Mutating an antibody against a Bilophila transcriptional regulator

The target is a helix-turn-helix transcriptional regulator from Bilophila.

Target sequence: MNTLVLLINQMGLTPAEAARRTGIAYATVWRHCNGTRAISAEDAVRYERGLGISRHLLRPDLWATPVSSVNAGGHS

Starting antibody Fv, with heavy and light chains each numbered sequentially: VH: QVQLQQPGADLVRPGVSVKLSCKASGYTFNNYSINWVKQRPGQGLEWIGMIDPRFDKIRLSQKFKDKATLTVDKSSSTAYMQLSSPTSEDSAVYYCARFDFNELKFDYWGQGTLVTVSA VL: DIVLTQSPASLTVSLGQRATISCRASKSLYVDYLRLLEWYQQKPGQPPKLLIYRGSILQSGIPARFSGSGSRTDFTLTINPVEADDVATYYCQQTVQLPTTFGGGTKLEIK

The predicted pose of the binder on its target:
């Protein structure tokens, strides 16, 4: 279990639905979910735009926890 | 200000379905899931299920799959839980709570509705 | 399902002392760097109030005398110093997986 799997499960989504909503290749999303591929900075942004998954949660090494963050799908 | 408004009480006859409401205000309704939690008098907290209005997704605890039905009315920012065929075991306080996917927390809770199933 | 076992079931402390409440999980509550254990305070006739989320993060508006700590399966809520307003029941919750589950509760009383 990793952060991506946690978040998509909490949203009631499958990896396939996550791939469709983000435009990330299905095989890449599966590799992110099983831990065989690290989530790139670009793909973290795609997850945020498509699902509302905070890029700061997916890649805390790249982004500090926001005070006023952009949440996916119009979360304020 | 974020609020989840629930009626304080609902007196229910056995076997007559009841629909509980949770009216949300002060935030963008579609950005958070609404979760329902049962608490019997003097007892602990039990999660019933969630509904995510952004993705139209519903998850129910196995225990409640044949008891509870979750819906939303997005135009009125209101979540509903219907209890089918109520018995005395369904007498409890029912809370709604929202889940924040960015902070990973249940930050706001309704005041709860006391459901009493009379004989 | 993840079972959360709270101890003690009830606790009596003096004003100004430290109260320690434990929550033990049937499996690890870590997901990567996240510790997905929450603490709530509940007073009679009121909904649960979030105190601590993600193991140790203090919710906005909660006094700093509340703190959370712990490791993978063993978590602790500490109240130091205990004040009269702290008379309540405390619950832990895991948000690692659905169904999200709660501990059985710990009643705190002042002697």
């Amino acid at each position: 279990m990793n952060t991506l799997v946690l978040l998509i499960n909490q949203m009631g989504l499958t990896p396939a639905e996550a791939a469709r909503r983000t435009g990330i290749a299905y095989a890449t999303v599966w590799r992110h979910c099983n831990g065989t591929r690290a989530i790139s900075a670009e793909d973290a942004v795609r997850y945020e735009r498509g699902l509302g998954i905070s890029r700061h949660l997916l890649r805390p090494d790249l982004w500090a926890t926001p005070v006023s963050s952009v949440n996916a799908g119009g979360h304020s | 200000q974020v609020q989840l408004q629930q009626p304080g009480a609902d007196l229910v006859r056995p076997g007559v379905s009841v629909k509980l409401s949770c009216k949300a205000s002060g935030y963008t309704f579609n950005n958070y899931s609404i979760n329902w939690v049962k608490q019997r008098p003097g007892q602990g907290l039990e999660w019933i299920g969630m509904i995510d209005p952004r993705f139209d997704k519903i998850r129910l605890s196995q225990k409640f799959k044949d008891k509870a039905t979750l819906t939303v009315d997005k135009s009125s920012s209101t979540a509903y839980m219907q209890l089918s065929s109520p018995t005395s075991e369904d007498s409890a306080v029912y809370y709604c709570a929202r889940f924040d996917f960015n902070e990973l927390k249940f930050d706001y809770w309704g005041q709860g509705t006391l459901v009493t199933v009379s004989a | 399902d993840i079972v959360l076992t709270q101890s003690p079931a009830s606790l009596t402390v003096s004003l100004g002392q430290r109260a320690t409440i434990s929550c033990r999980a049937s499996k690890s509550l870590y997901v990567d760097y996240l510790r997905l254990l929450e603490w709530y305070q509940q007073k009679p006739g009121q909904p649960p109030k979030l105190l601590i989320y993600r193991g140790s993060i203090l919710q906005s508006g909660i006094p700093a005398r509340f703190s959370g700590s712990g490791s993978r399966t063993d978590f602790t809520l500490t109240i130091n110093p205990v004040e009269a307003d702290d008379v309540a029941t405390y619950y832990c919750q895991q948000t690692v997986q659905l169904p999200t589950t709660f501990g059985g509760g710990t009643k705190l009383e002042i002697k």

All structures and binding effects described here are computed by a model, not measured.

1. Heavy F101, in CDR-H3, lies against target Q10 and M11, while light V31, in CDR-L1, covers target M1, N2 and L6. What happens with heavy F101S and light V31T?

Result: Predicted affinity decreases sharply, and the starting design remains the incumbent. The pose shifts, and S101 only grazes the target. T31 keeps target L6 and hydrogen-bonds to target T3, but leaves M1 and N2. Both mutations replace nonpolar surface with a hydroxyl, which probably costs hydrophobic contact.

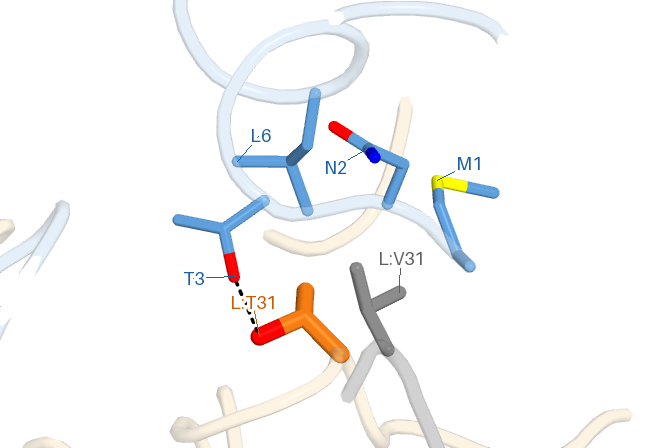
Light V31T near target M1, N2, T3 and L6, with the old side chain gray, the new one orange and target residues blue. Throughout, dashed lines are the polar contacts of just the one model drawn; the text counts only contacts that most of the models share.

2. Light Y33 rests on target L57 and P60 and hydrogen-bonds to the L57 backbone. Light L98, in CDR-L3, skims target N9 and Q10. How do light Y33R and L98S compare?

Result: The prediction is essentially unchanged, so the incumbent stays. R33 only brushes target P60, and S98 has no steady contact. The lost interactions appear to contribute little.

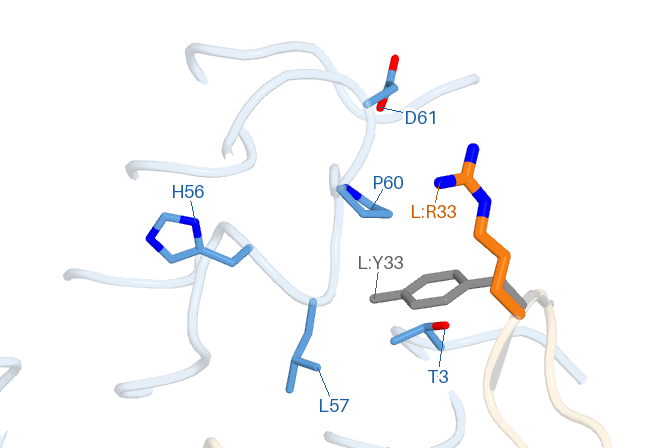
Light Y33R beside target H56, L57 and P60.

3. Light L36, in CDR-L1, sits against target L6, and light L98 just reaches target N9 and Q10. What do light L36V and L98F do?

Result: This design comes out ahead in the prediction and becomes the incumbent, carrying both mutations forward. F98 lies against target Q10, while V36 hardly reaches target L6. Heavy L104 moves from target L57 to L6, heavy N102 gains a hydrogen bond to the target G52 backbone, and light Y33 loses its packing with target L57. The gain may come from this resettling rather than from either side chain alone.

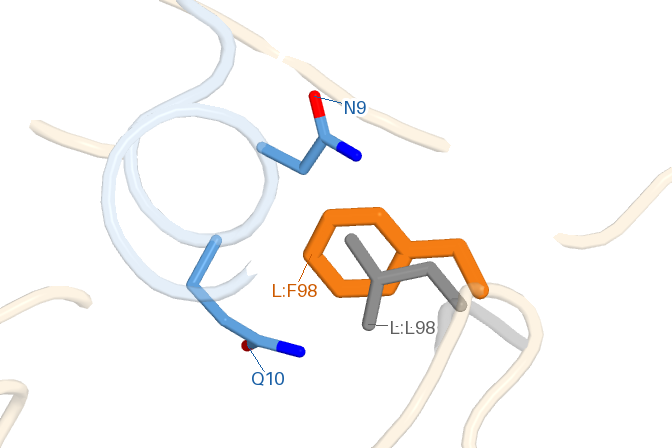
Light L98F beside target N9 and Q10.

4. Heavy F55, in CDR-H2, nestles among target M11, L13, R21 and L51. Light V96, in CDR-L3, grazes target M1, L6 and Q10. What follows from heavy F55I and light V96L?

Result: The predicted effect is strongly negative, and the incumbent holds. I55 loses target L51 but keeps the other three, and L96 only skims target L6. Heavy N102 also loses its bond to target G52, and heavy L104 leaves target L6. A plausible reason is that isoleucine cannot span this mostly hydrophobic patch as a phenyl ring does.

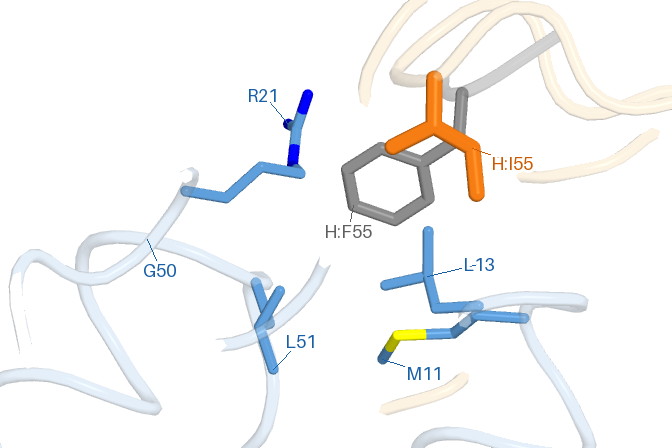
Heavy F55I among target M11, L13, R21 and L51.

5. Heavy R54, in CDR-H2, lies along target L51 and hydrogen-bonds to its backbone, while heavy F99, in CDR-H3, meets target Q10. How do heavy R54L and F99I fare?

Result: The pair is computed to be unfavorable and is dropped. L54 has no steady contact, I99 scarcely reaches target Q10, and heavy M50 loses target M11. Thinner packing around Q10 and M11 may be responsible, although the two mutations cannot be separated here.

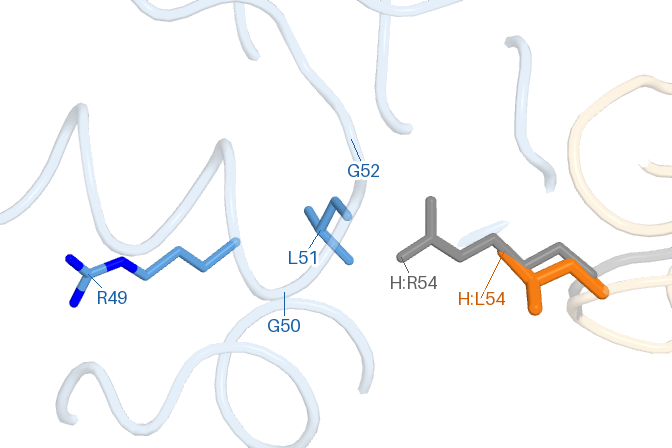
Heavy R54L near target G50, L51 and G52.

6. Heavy D52, in CDR-H2, makes slight contact with target M11, and heavy F101 covers target Q10 and M11. What is the effect of heavy D52N and F101V?

Result: Predicted affinity increases, and both mutations pass into the new incumbent. N52 hydrogen-bonds to the target M11 backbone, and V101 settles against target L7. Heavy N102 adds contact with target I53, and light Y33 packs with target L57 again. An amide can donate a hydrogen bond where a carboxylate cannot, and valine, unlike the earlier serine, keeps position 101 hydrophobic. Either or both could explain the gain.

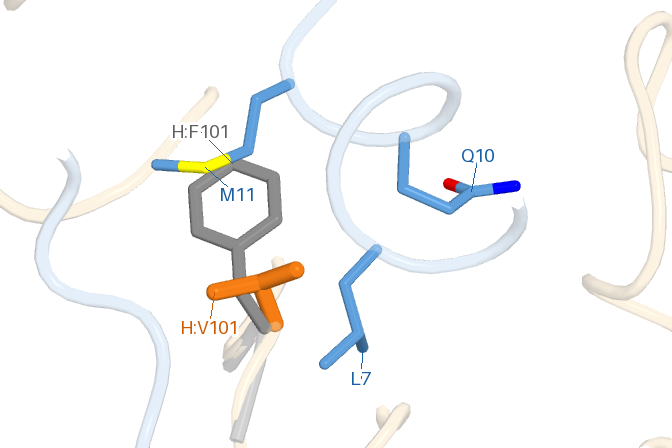
Heavy F101V near target L7, Q10 and M11.

7. Light D32, in CDR-L1, touches target N2 and hydrogen-bonds to both the backbone and side chain of target T3. Light V36 hardly reaches target L6. Do light D32Q and V36I change the picture?

Result: The design is level with the incumbent in the prediction and is not kept. Q32 reproduces the aspartate's contacts, suggesting that the negative charge is unnecessary. I36 makes fuller contact with target L6, without a net benefit.

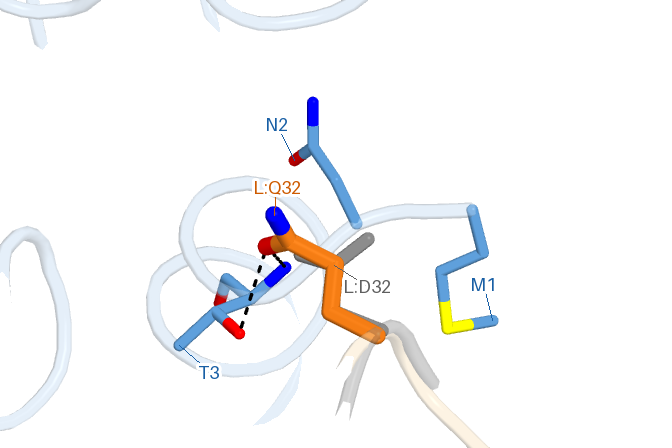
Light D32Q beside target M1, N2 and T3.

8. Heavy R54 bonds to the target L51 backbone, and heavy L104, in CDR-H3, rests on target L6. What comes of heavy R54G and L104W?

Result: The design comes out behind in the prediction and is set aside. G54 loses steady contact, whereas W104 spreads across target L6, L7 and Q10. Light T95 loses its backbone hydrogen bond to target Q10, and light L34 leaves target T3. The bulky indole may gain its contacts at the light chain's expense.

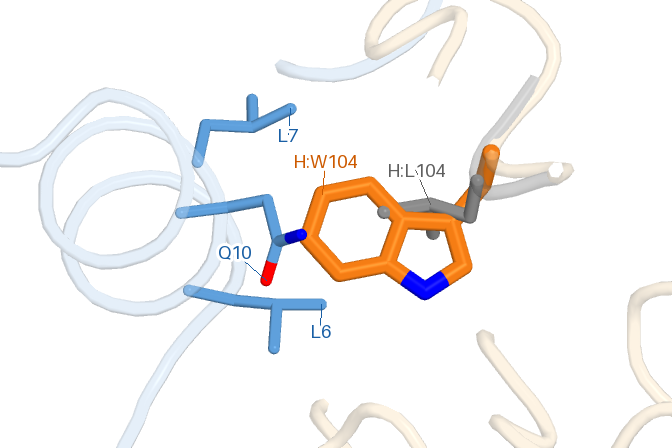
Heavy L104W near target L6, L7 and Q10.

9. Heavy F55 spans target M11, L13, R21 and L51, while light V36 skims target L6. How does heavy F55I behave alongside light V36W?

Result: Predicted affinity decreases substantially, so the incumbent stays. I55 again misses target L51, though its backbone bonds to target R21, and W36 reaches target L6. Heavy K57 loses its packing with target G12 and L13, and heavy V101 leaves target L7. Large setbacks with different partner mutations point toward F55I, although the tryptophan could contribute.

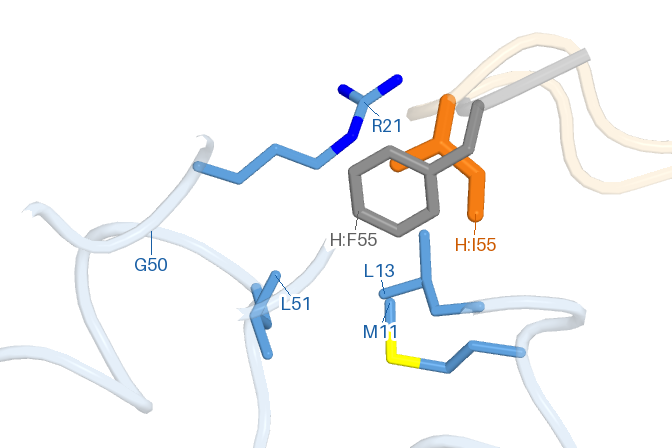
Heavy F55I with target M11, L13, R21 and L51.

10. In CDR-L3, light T95 hydrogen-bonds through its backbone to target Q10, and light F98 lies against the same residue. What do light T95L and F98L bring?

Result: The predicted effect is neutral, and neither is adopted. Both contacts survive. A backbone bond need not depend on the side chain, and leucine apparently serves as well as phenylalanine at 98 in this setting.

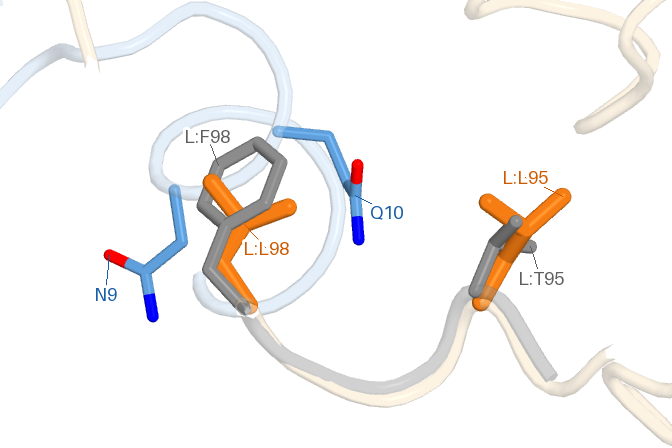
Light T95L and F98L beside target N9 and Q10.

11. Heavy M50, in CDR-H2, contacts target M11, and light F98 contacts target Q10. Where do heavy M50Y and light F98Q leave the design?

Result: Predicted affinity holds about steady, as does the incumbent. Y50 hydrogen-bonds to the backbone of target Q10 and G12. Q98 only brushes target N9 and Q10, and heavy K57 loses target L13. The new bonds may simply offset the lost packing.

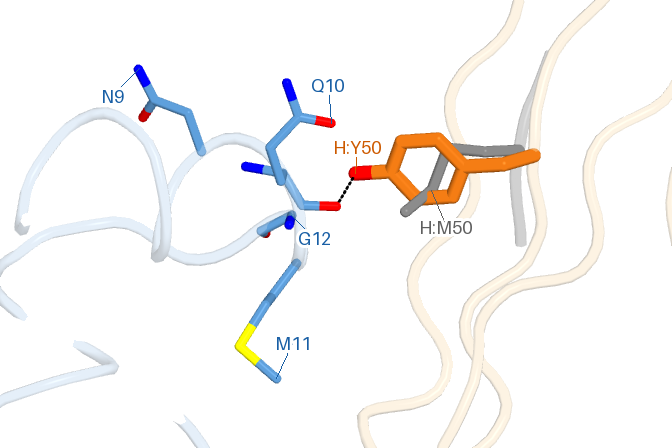
Heavy M50Y near target Q10, M11 and G12.

12. Heavy R59, in CDR-H2, grazes target G12, while light D32 engages target N2 and T3. What happens with heavy R59I and light D32T?

Result: The pair is computed to be about neutral and is not retained. I59 makes no steady contact. T32 keeps target N2 and the bond to the T3 side chain, but loses the bond to its backbone. A small polar residue seems adequate here.

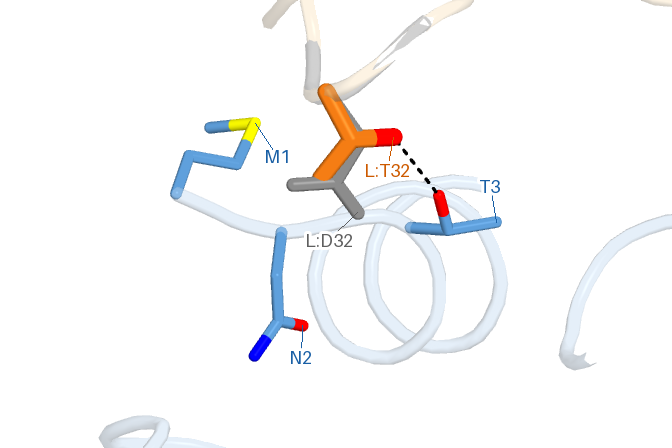
Light D32T beside target M1, N2 and T3.

13. Light V31 covers target M1, N2 and L6, and light Y33 reaches target L57 and P60. How do light V31I and Y33H compare?

Result: The prediction is a tie, leaving the incumbent in place. I31 keeps all the valine's contacts, as might be expected of a similar branched hydrophobic residue. H33 holds only target P60, again suggesting that the tyrosine's bond to L57 is dispensable.

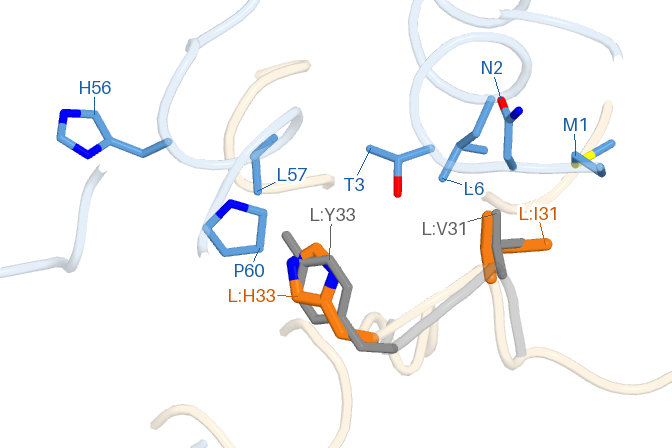
Light V31I and Y33H near target M1, N2, L6, L57 and P60.

14. Heavy N52 bonds to the target M11 backbone, and heavy V101 sits against target L7. What is the effect of heavy N52F and V101I?

Result: Predicted affinity scarcely moves, and the incumbent stands. F52 leans on target M11, which heavy M50 no longer contacts, and I101 meets target Q10 and M11 instead of L7. Nonpolar packing may compensate for the lost hydrogen bond.

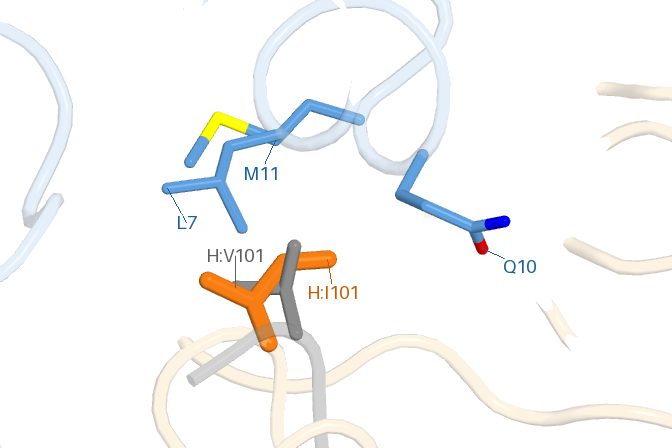
Heavy V101I near target L7, Q10 and M11.

15. Light Y33 contacts target L57 and P60, whereas light I57, in CDR-L2, has no steady contact. What follows from light Y33F and I57L?

Result: The predicted effect is negligible, and neither mutation is kept. Lacking the hydroxyl, F33 makes no hydrogen bond and rests only on target P60. Light L57 stays off the interface. The tyrosine's extra contacts once more look optional.

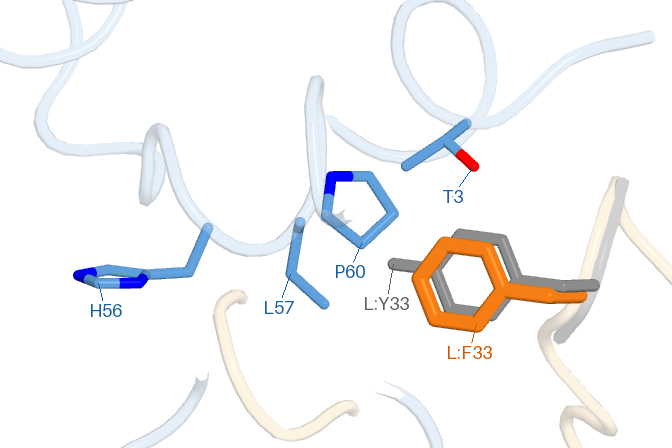
Light Y33F beside target H56, L57 and P60.

16. Heavy R54 engages target L51, and the light T95 backbone bonds to target Q10. How does heavy R54G fare with light T95I?

Result: The design draws level in the prediction and does not replace the incumbent. G54 has no steady contact, I95 keeps the backbone bond, and heavy L104 adds target L7. Unless these changes mask a cost, the arginine is expendable, which makes F99I and L104W the likelier culprits in designs 5 and 8.

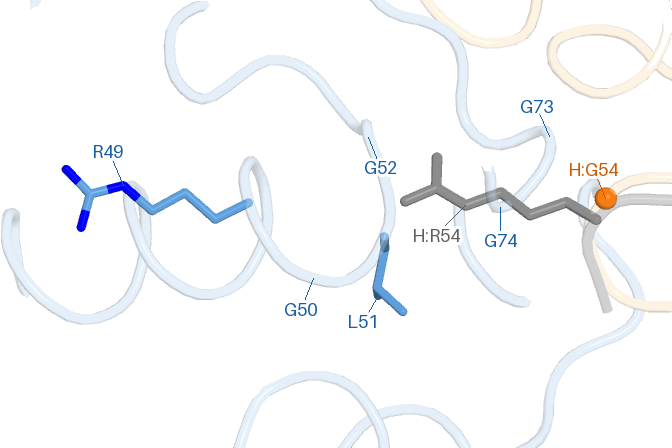
Heavy R54G near target G50, L51 and G52.

17. Heavy N102, in CDR-H3, touches target I53 and S54 and hydrogen-bonds to the G52 and S54 backbone. Light D32 bonds to target T3. What do heavy N102S and light D32Y do?

Result: The predicted effect is negative, so the incumbent remains. S102 keeps only its packing with target S54, and Y32 merely skims target M1 and T3. Heavy R54, V101 and L104 pick up contacts, but these apparently cannot make up for hydrogen bonds lost at both sites.

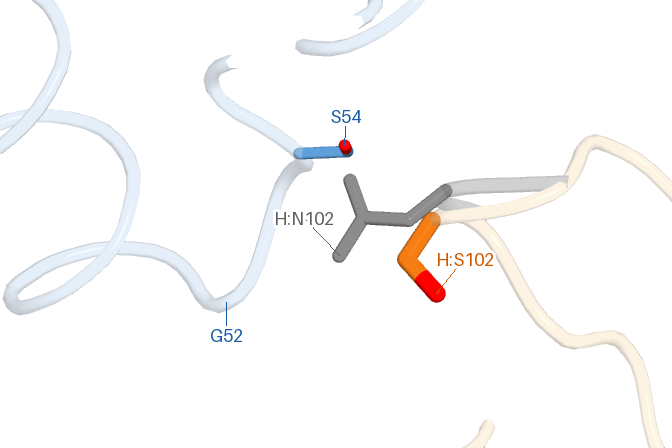
Heavy N102S near target G52 and S54, with the old binder laid onto the new pose.

18. Heavy N30, in CDR-H1, has no steady contact, and light V96 grazes target M1, L6 and Q10. What comes of heavy N30T and light V96L?

Result: Predicted affinity is about the same, and the incumbent stays. T30 remains off the interface, and L96 keeps the same faint contacts. This tolerance of V96L further implicates F55I in design 4.

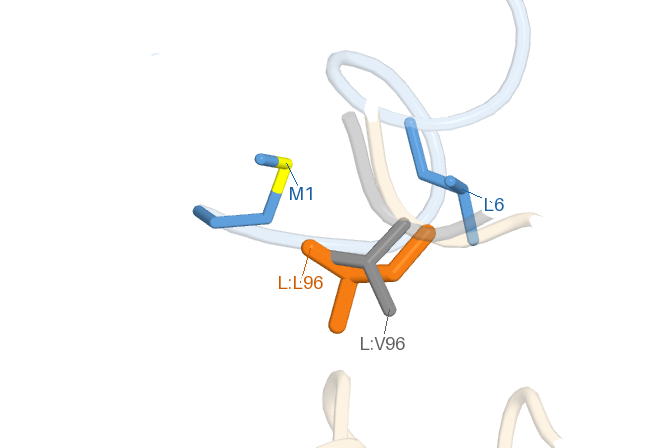
Light V96L near target M1 and L6.

The best design overall is design 6, which comes out ahead of the start in the prediction and has a confidently modelled interface. It carries heavy D52N and F101V with light L36V and L98F.

Final sequence: VH: QVQLQQPGADLVRPGVSVKLSCKASGYTFNNYSINWVKQRPGQGLEWIGMINPRFDKIRLSQKFKDKATLTVDKSSSTAYMQLSSPTSEDSAVYYCARFDVNELKFDYWGQGTLVTVSA VL: DIVLTQSPASLTVSLGQRATISCRASKSLYVDYLRVLEWYQQKPGQPPKLLIYRGSILQSGIPARFSGSGSRTDFTLTINPVEADDVATYYCQQTVQFPTTFGGGTKLEIK

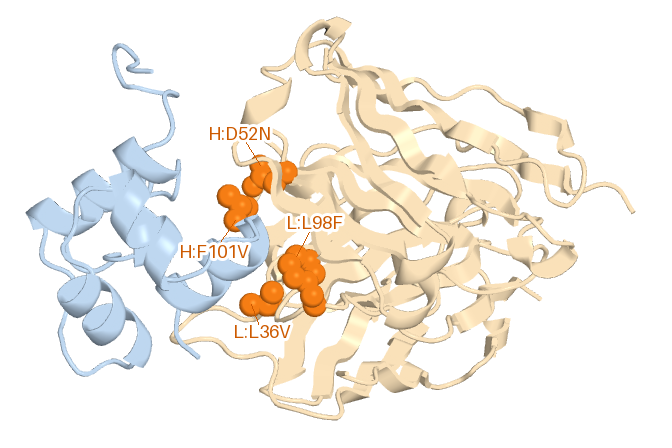
The final complex, with the target pale blue, the binder pale orange and side chains that differ from the start as orange spheres.

What does this target want from a binder? Because the mutations came in pairs, each preference is an inference. The predictions most clearly favor a phenyl ring at heavy 55, spanning target M11, L13, R21 and L51. Beside it, heavy K57 forms a salt bridge with target E17, though its importance is untested.

Around target L6, L7, Q10 and M11, the predictions favor nonpolar side chains: phenylalanine at heavy 99, valine or isoleucine at heavy 101 and light 31, and leucine at heavy 104. Asparagine or phenylalanine suits heavy 52. The favored polar partners are asparagine at heavy 102, for the target G52 and S54 backbone, and aspartate, glutamine or threonine at light 32, for target T3. Heavy 54 and light 33, 95 and 98 appear more forgiving.

The predictions argue against isoleucine at heavy 55 or 99, tryptophan at heavy 104, small polar residues at heavy 101 and light 31 together, and giving up the hydrogen bonds of both heavy 102 and light 32.